Reading a nanobody interface, one swap at a time

A glutamine sits in the middle of a helical patch on our target, a DUF1904 domain-containing protein from Gammaproteobacteria. Around it lie alanines, leucines and several charged side chains, and facing it is a 112-residue nanobody. Every structure here is computed, and every verdict on binding is inferred from those models without any measurement.

The target sequence: MPHLRISGMERQHIMHMSTALIDTLARLVECPRDHFTIELQHTEFIFDDEMDANGYPMVEVLWFARDKLIQDEVATQITDAIRAQLANDDIDIGVRFTPLSQRDYYENGRHF

The starting nanobody: EVQLVESGGGLVQAGGSLRLSCVASGIDVEKYSIAWYRQPPGNERDWVATILKTITLYADSVKGRFTVSRDNAKNTLYLQMNSLEPEDTATYYCWDGYHDIWGQGTLVTVSS

Here is the predicted structure of the unmutated complex.
Amino acid sequence: MPHLRISGMERQHIMHMSTALIDTLARLVECPRDHFTIELQHTEFIFDDEMDANGYPMVEVLWFARDKLIQDEVATQITDAIRAQLANDDIDIGVRFTPLSQRDYYENGRHF
Amino acid sequence: EVQLVESGGGLVQAGGSLRLSCVASGIDVEKYSIAWYRQPPGNERDWVATILKTITLYADSVKGRFTVSRDNAKNTLYLQMNSLEPEDTATYYCWDGYHDIWGQGTLVTVSS
């Protein structure tokens, strides 16, 4: 069920990295590949009256949490996959985790 | 330019051992996850192992027999293969999935 919500990236970059990243994460997290979803959010970044101010990639991982060792490795792999797509090494890359609870997450009207 | 070059393949008796090398240039093996794959004759490529920052992942078929390590000073990954079986016969490749770079492969033949 891991859901990756990504903003601040172009579609083609996400598409190019998606297969290798999902392979690695599925093995690391021990989830079937088809439990993973990647969502591109189109966002506008604004700073000091500049609409073209470059944002930075931000990934939110919505998941049933694992221990810290696995979480740290997931963050690293997402960061490395994104860095491989970027031409500019000076751009920050953010990864944050949003844990889901079984009682509060529903699919098809039923919670886990 | 990113390049990966495998070496160390050869003919080995069943039960024997062999160490493969994957020398990287243009990237640091310390920074990126690199995977070992193998392609048995007449078959598709199969995943063998992936070295991450703090965790190494292995396919079930090689757990306990194969070990991945890296030498950051030489920018090299190693695949130590022990207790070799004829079904381990394959061309072995290293792969940087995030940059989509494959090595040319090194042939391992395990005779009975």

Numbering runs sequentially along each chain and follows no antibody scheme. Our glutamine is the target's Q77. At the outset it forms hydrogen bonds with the binder's S33 in CDR1 and Y98 in CDR3, and touches L52 in CDR2. Each variant is compared with the reference, meaning the best design so far, and every swap is in the binder.

Can anyone tell me whether L52Y gains or loses predicted affinity against the starting design? It loses a great deal. The binder's L52 nestles among the target's T24, L28, E73 and Q77, whereas with tyrosine the complex cannot be modelled with confidence. A rigid ring may be too bulky for this spot, though we have no reliable pose to check.

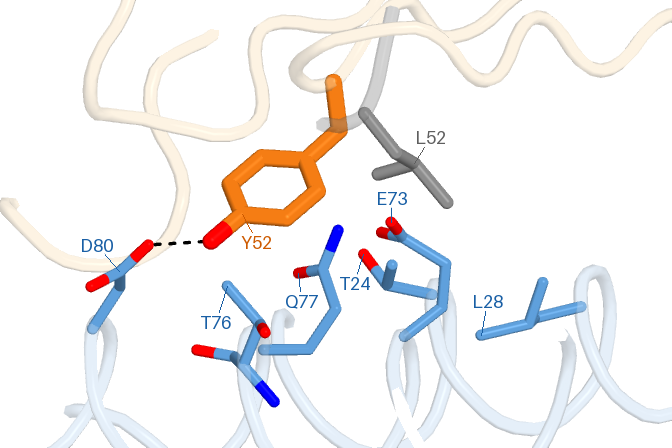
L52Y near the target's T24, L28, E73 and Q77, with the old side chain gray, the new one orange and target residues blue. The close-ups each come from a single predicted structure, whose polar contacts are dashed; only those that persist from model to model count as bonds in the text.

If we make G97T, do we lose affinity? No, we are predicted to gain it, and this variant becomes the reference. The CDR3 glycine only grazes the target's A20, and threonine grazes A20 and T24. Elsewhere, the binder's I55 gains a backbone hydrogen bond to the target's E73, while Y32 and K53 let go of the target's D80, and W95 of its A20. These contacts hardly explain the gain. Perhaps threonine, being less flexible than glycine, steadies the loop.

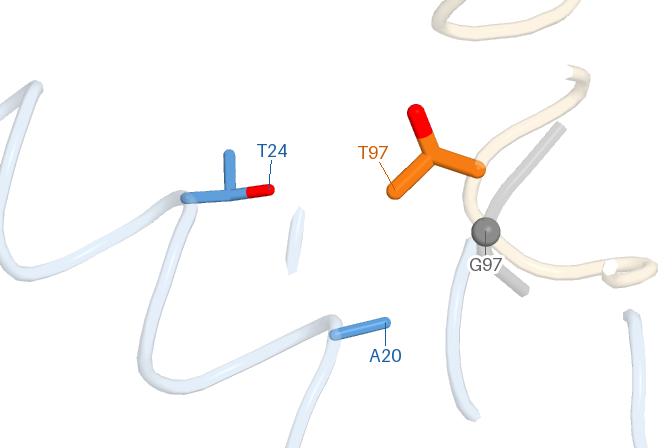
G97T beside the target's A20 and T24.

Frankly, is K53R bad news for binding? No, the prediction is neutral, and the reference keeps its lysine. Both side chains at this CDR2 position lean on the target's T76, with a backbone hydrogen bond to its E73. Arginine adds a salt bridge to the target's D80, and the binder's I55 picks up the target's L28. Why no reward? An exposed ion pair may barely repay the cost of shedding its water.

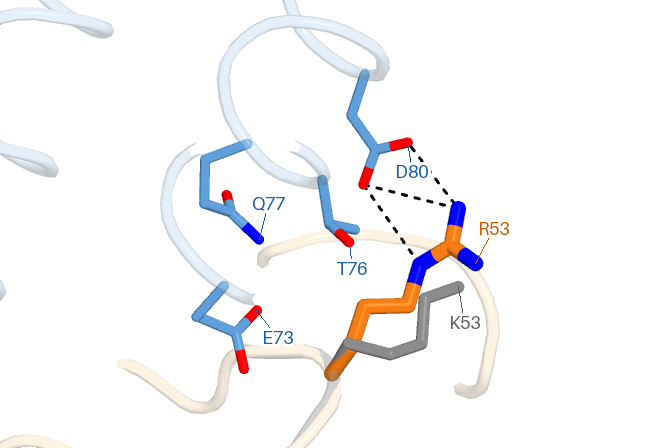
K53R with the target's E73, T76, Q77 and D80.

Would you say I55V gains or loses affinity? Neither, in the prediction, so isoleucine stays. The CDR2 isoleucine rests against the target's L69 and E73, with a backbone hydrogen bond to E73. Valine, one carbon smaller, only brushes the target's L28 and E73, while the binder's K53 regains its salt bridge to D80. The changes may offset each other, or those isoleucine contacts may be worth little.

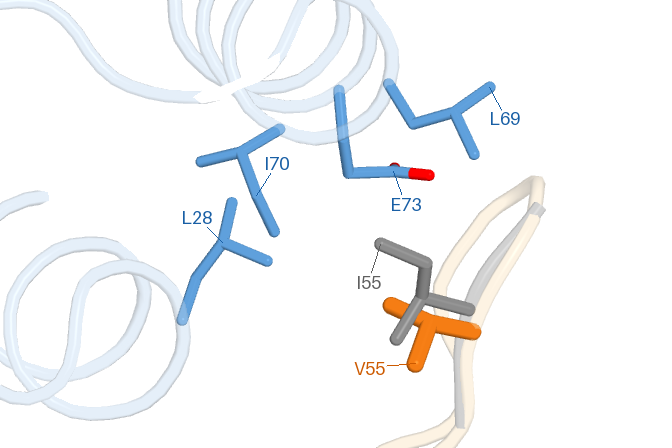
I55V among the target's L28, L69, I70 and E73.

Does T54Y cost us affinity? No, predicted affinity rises, and we carry the tyrosine forward in a new reference. Threonine at this CDR2 position makes two kinds of hydrogen bond to the target's E73. Tyrosine keeps only the backbone one, but spreads over the target's L69, D72 and E73, and the binder's I55 now reaches the target's L28. Even charged residues have carbon stems for a ring to lie on, and covering them plausibly outweighs the lost bond.

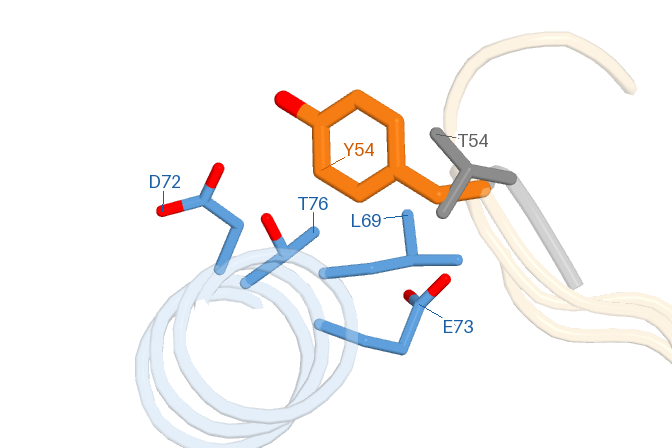
T54Y against the target's L69, D72, E73 and T76.

Is S33L bad news for binding? Yes, predicted binding suffers, and we keep serine. The binder's S33 makes a hydrogen bond to the target's Q77, which a leucine side chain cannot do, and the leucine merely skims T24 and Q77. The binder's L52 also loses the target's T24, and I55 loses its packing against L28 and E73. This looks like a place for a small polar group, where extra bulk unsettles the neighbors.

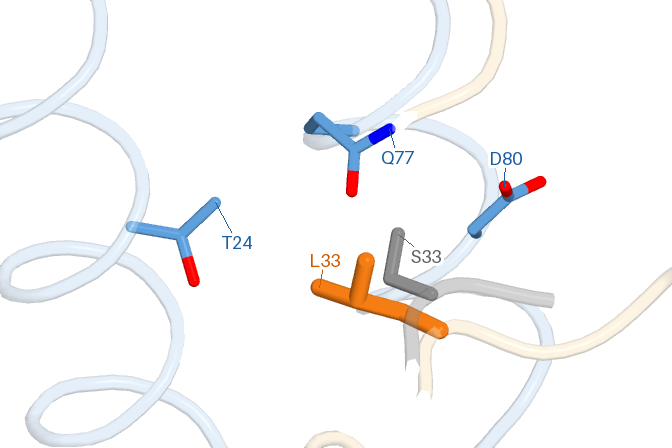
S33L near the target's T24, Q77 and D80.

Who can tell me whether Y32W+Y98W gains or loses affinity? It is predicted to gain, and both swaps enter the reference. In CDR1, Y32 has no lasting contact, whereas W32 lies against the target's D80 and R83. In CDR3, Y98 covers the target's A20, L21, D80 and A81 and hydrogen-bonds to Q77. W98 does all that and also presses on T24 and Q77, while the binder's L52 gives up T24. Larger rings can bury more surface, but this variant alone cannot tell us which swap matters.

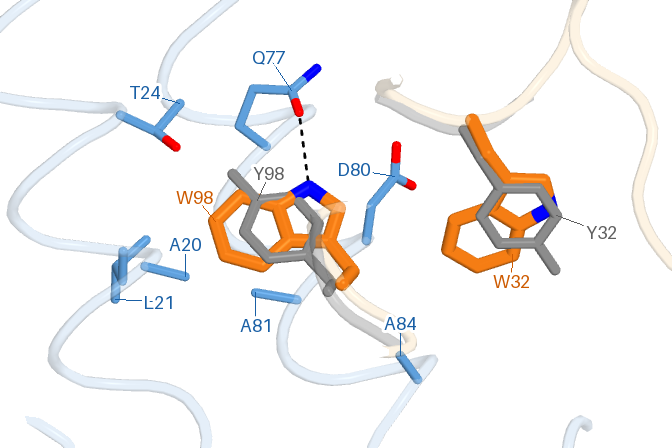
Y32W+Y98W, with the target's A20, L21, T24, Q77, D80, A81 and A84 drawn.

If we make D100N, do we lose affinity? No, predicted affinity holds level, and the reference is unchanged. The binder's D100, in CDR3, makes only glancing contact with the target's H16, and asparagine has no persistent partner. A charge at the rim, probably surrounded mostly by water, seems to matter little.

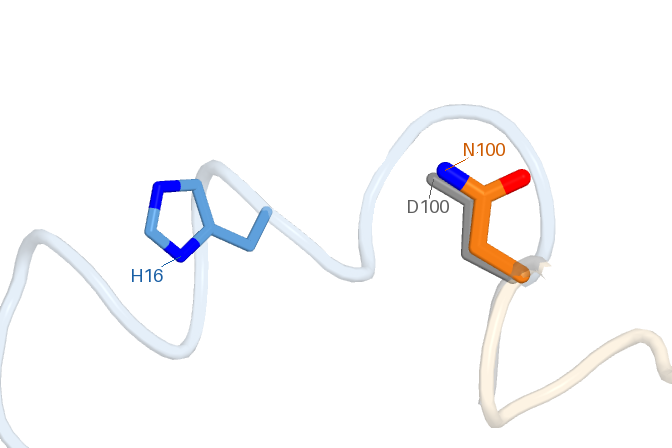
D100N near the target's H16.

What about W98E: is that bad news? Yes, modelled binding suffers badly, and tryptophan stays. Of the ring's broad contact with the target, glutamate retains only D80, and the hydrogen bond to Q77 disappears. The binder's L52 recovers the target's T24, but that is small compensation. We have uncovered the nonpolar patch of A20, L21 and A81 and put one acid beside another, and both probably hurt.

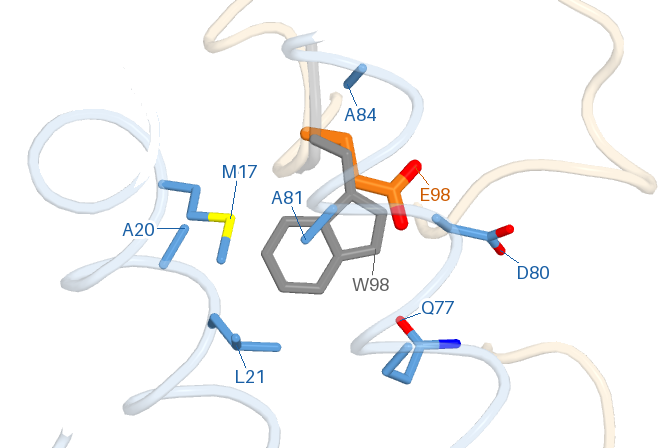
W98E facing the target's M17, A20, L21, Q77, D80, A81 and A84.

Would you expect L52K to gain or lose affinity? The prediction is a heavy loss, so we discard it. The binder's leucine sits against the target's L28, E73 and Q77, and lysine yields no trustworthy pose. You might imagine it pairing with E73, but burying a charge is costly, and a flexible chain may fill the space less well than branched leucine.

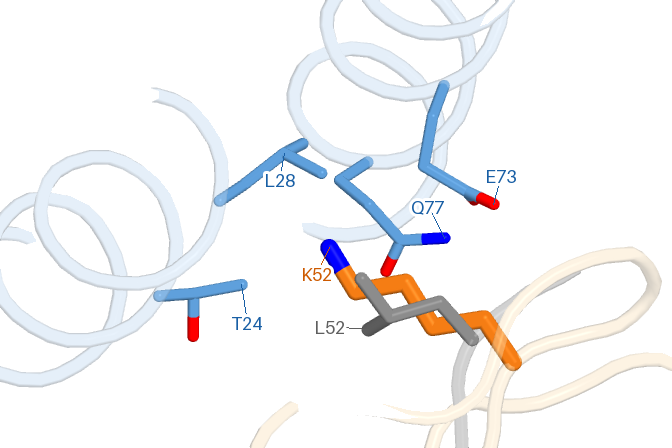
L52K laid onto the earlier design's pose, with the target's T24, L28, E73 and Q77.

Do we give up affinity with Y54D+L57F? Yes, predicted affinity falls sharply, and neither swap is kept. Aspartate loses the tyrosine's hold on the target's L69, D72 and E73, while phenylalanine, also in CDR2, meets the target's R27 and L28 just as leucine does. The binder's K53 loses its backbone bond to E73, and I55 parts from L69 and I70. An acid would be unwelcome beside D72 and E73, so Y54D is the natural suspect, but the paired swaps leave blame unassigned.

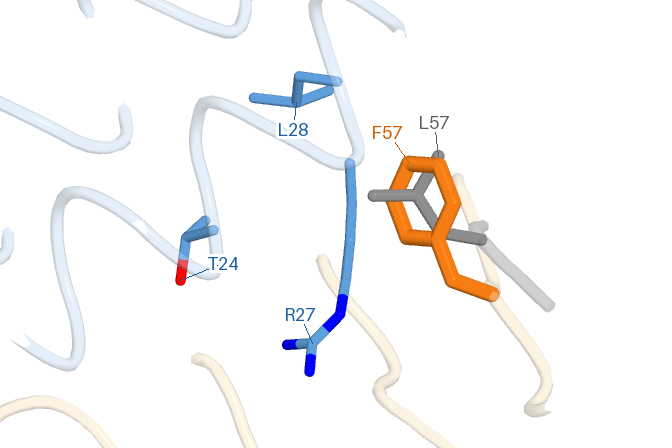
The L57F swap with the target's T24, R27 and L28.

Is L52Q bad news for binding? Yes, predicted binding drops steeply, and leucine remains. Glutamine still touches the target's E73 and Q77 but loses its L28. This side chain is uncharged and close to leucine in size, so bulk and charge cannot be the whole story at position 52. The likelier common thread is a need for a well-fitted nonpolar group against L28.

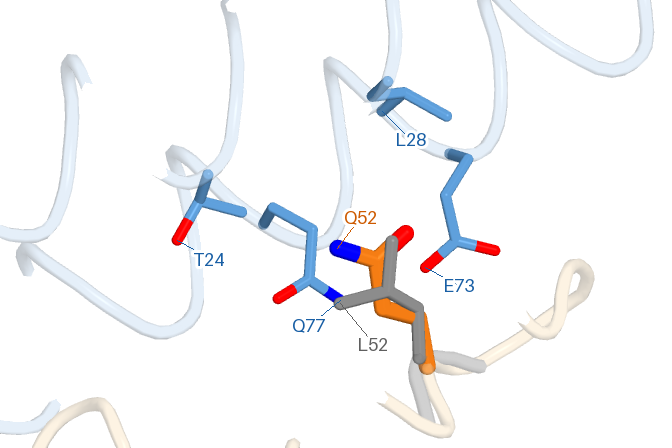
L52Q among the target's T24, L28, E73 and Q77.

Can you tell me whether I55P gains or loses affinity? It loses in the prediction, and we set it aside. The reference's I55 contacts the target's L28, L69, I70 and E73, with a backbone hydrogen bond to E73. Proline keeps only the packing against L28 and E73, and the binder's Y54 slips off the target's D72. Valine also shed contacts and that bond, in an earlier reference, without penalty. So proline's constraint on the loop backbone may be the real trouble.

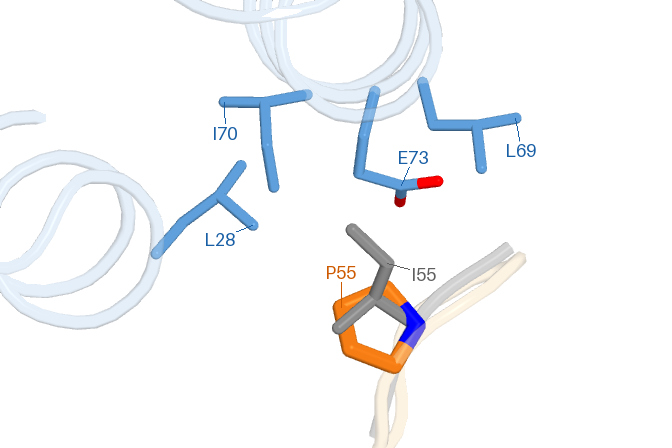
I55P beside the target's L28, L69, I70 and E73.

If we make K53Q, does affinity fall? No, it is expected to stay about the same, and the reference stands. Glutamine keeps both the backbone hydrogen bond to the target's E73 and the contact with its T76. With neither arginine nor glutamine making a clear difference, the binder's position 53 seems to need no positive charge.

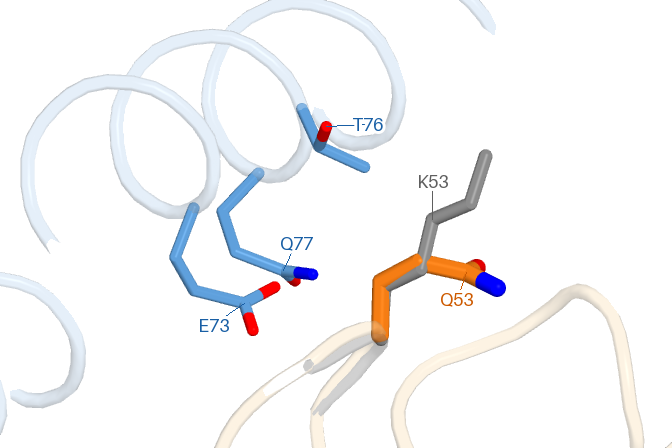
K53Q with the target's E73, T76 and Q77.

And is L52S+L57I bad news? Yes, computed binding is far weaker, and both leucines stay. In the reference, L52 touches the target's L28, E73 and Q77, and L57 its R27 and L28. The variant has no dependable pose, so we cannot read new contacts. Small, polar serine fits the pattern of losses at position 52, but the isoleucine may contribute too.

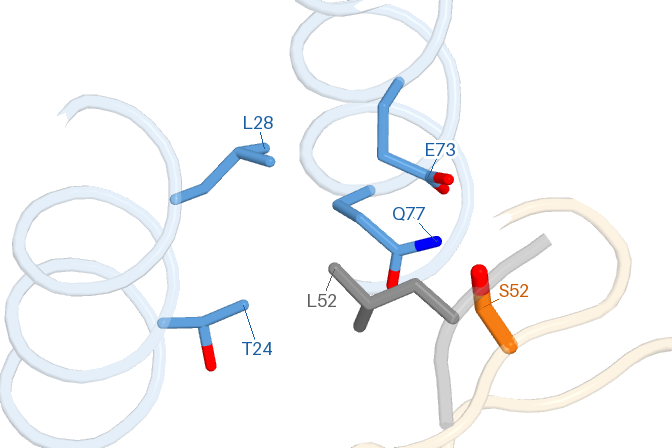
L52S laid onto the earlier design's pose, near the target's T24, L28, E73 and Q77.

Does W98Y gain or lose affinity against the reference? Neither, as modelled, so we keep tryptophan. Tyrosine holds the target's A20, L21, Q77, D80 and A81, along with the hydrogen bond to Q77. It gives up the target's T24, which the binder's L52 takes back. Either ring evidently serves. Because this variant undoes just half of Y32W+Y98W, it also suggests that W32 supplies most of that pair's gain.

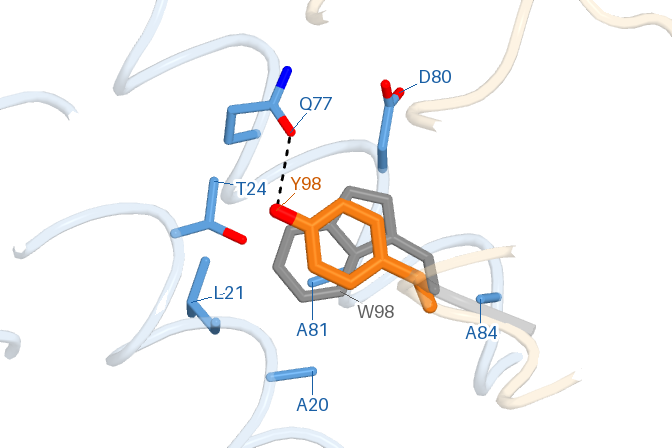
W98Y facing the target's A20, L21, T24, Q77, D80, A81 and A84.

Do we lose affinity with S33D? Yes, predicted affinity falls, and serine stays. Aspartate preserves the hydrogen bond to the target's Q77, and the binder's W32 even gains a contact with the target's A84. But the new negative charge sits close to the target's D80, and repulsion is a likely cost. Taken with S33L, this suggests that position 33 suits something small, polar and uncharged.

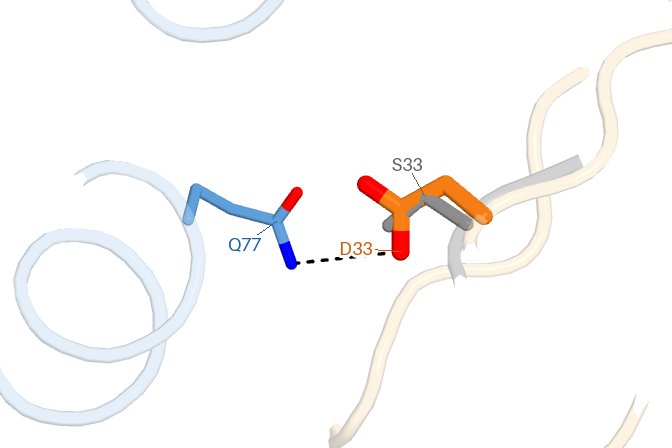
S33D beside the target's Q77.

The best design overall is therefore the reference carrying Y32W+T54Y+G97T+Y98W. Its interface is modelled with confidence, and it is predicted to bind far better than the starting nanobody.

Its sequence: EVQLVESGGGLVQAGGSLRLSCVASGIDVEKWSIAWYRQPPGNERDWVATILKYITLYADSVKGRFTVSRDNAKNTLYLQMNSLEPEDTATYYCWDTWHDIWGQGTLVTVSS

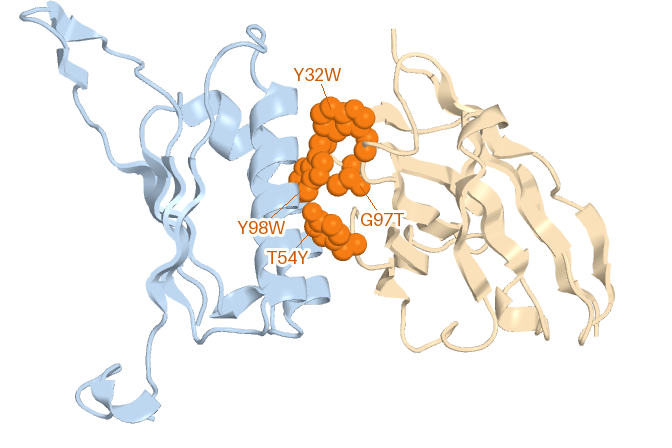
The final complex, with the target pale blue, the binder pale orange and the side chains that differ from the start as orange spheres.

So what does this target want? The predictions favor two anchors on the binder: leucine at 52, fitted against the target's L28, E73 and Q77, and tryptophan or tyrosine at 98, covering A20, L21 and A81 while hydrogen-bonding to Q77. They favor serine at 33 as another partner for Q77, and rings on the flanks, with Y54 over the target's L69, D72 and E73 and W32 over its D80 and R83. Threonine is preferred to glycine at 97, for reasons the contacts leave open.

There is some freedom at the binder's 53, where lysine, arginine and glutamine fare alike, at 55, which tolerates valine, and at 100, which tolerates asparagine. The binder's Y37, W47 and L57 meet the target's R27, and W95 and H99 meet its A20 and A84, but none is tested on its own.

The predictions argue against aromatic, charged or polar replacements for the binder's L52, against leucine at 33 and proline at 55, and against acids at 33 or 98, close to the target's D80. An acid at 54 is suspect too. On this surface, they reward well-fitted nonpolar and aromatic contact more than an added salt bridge.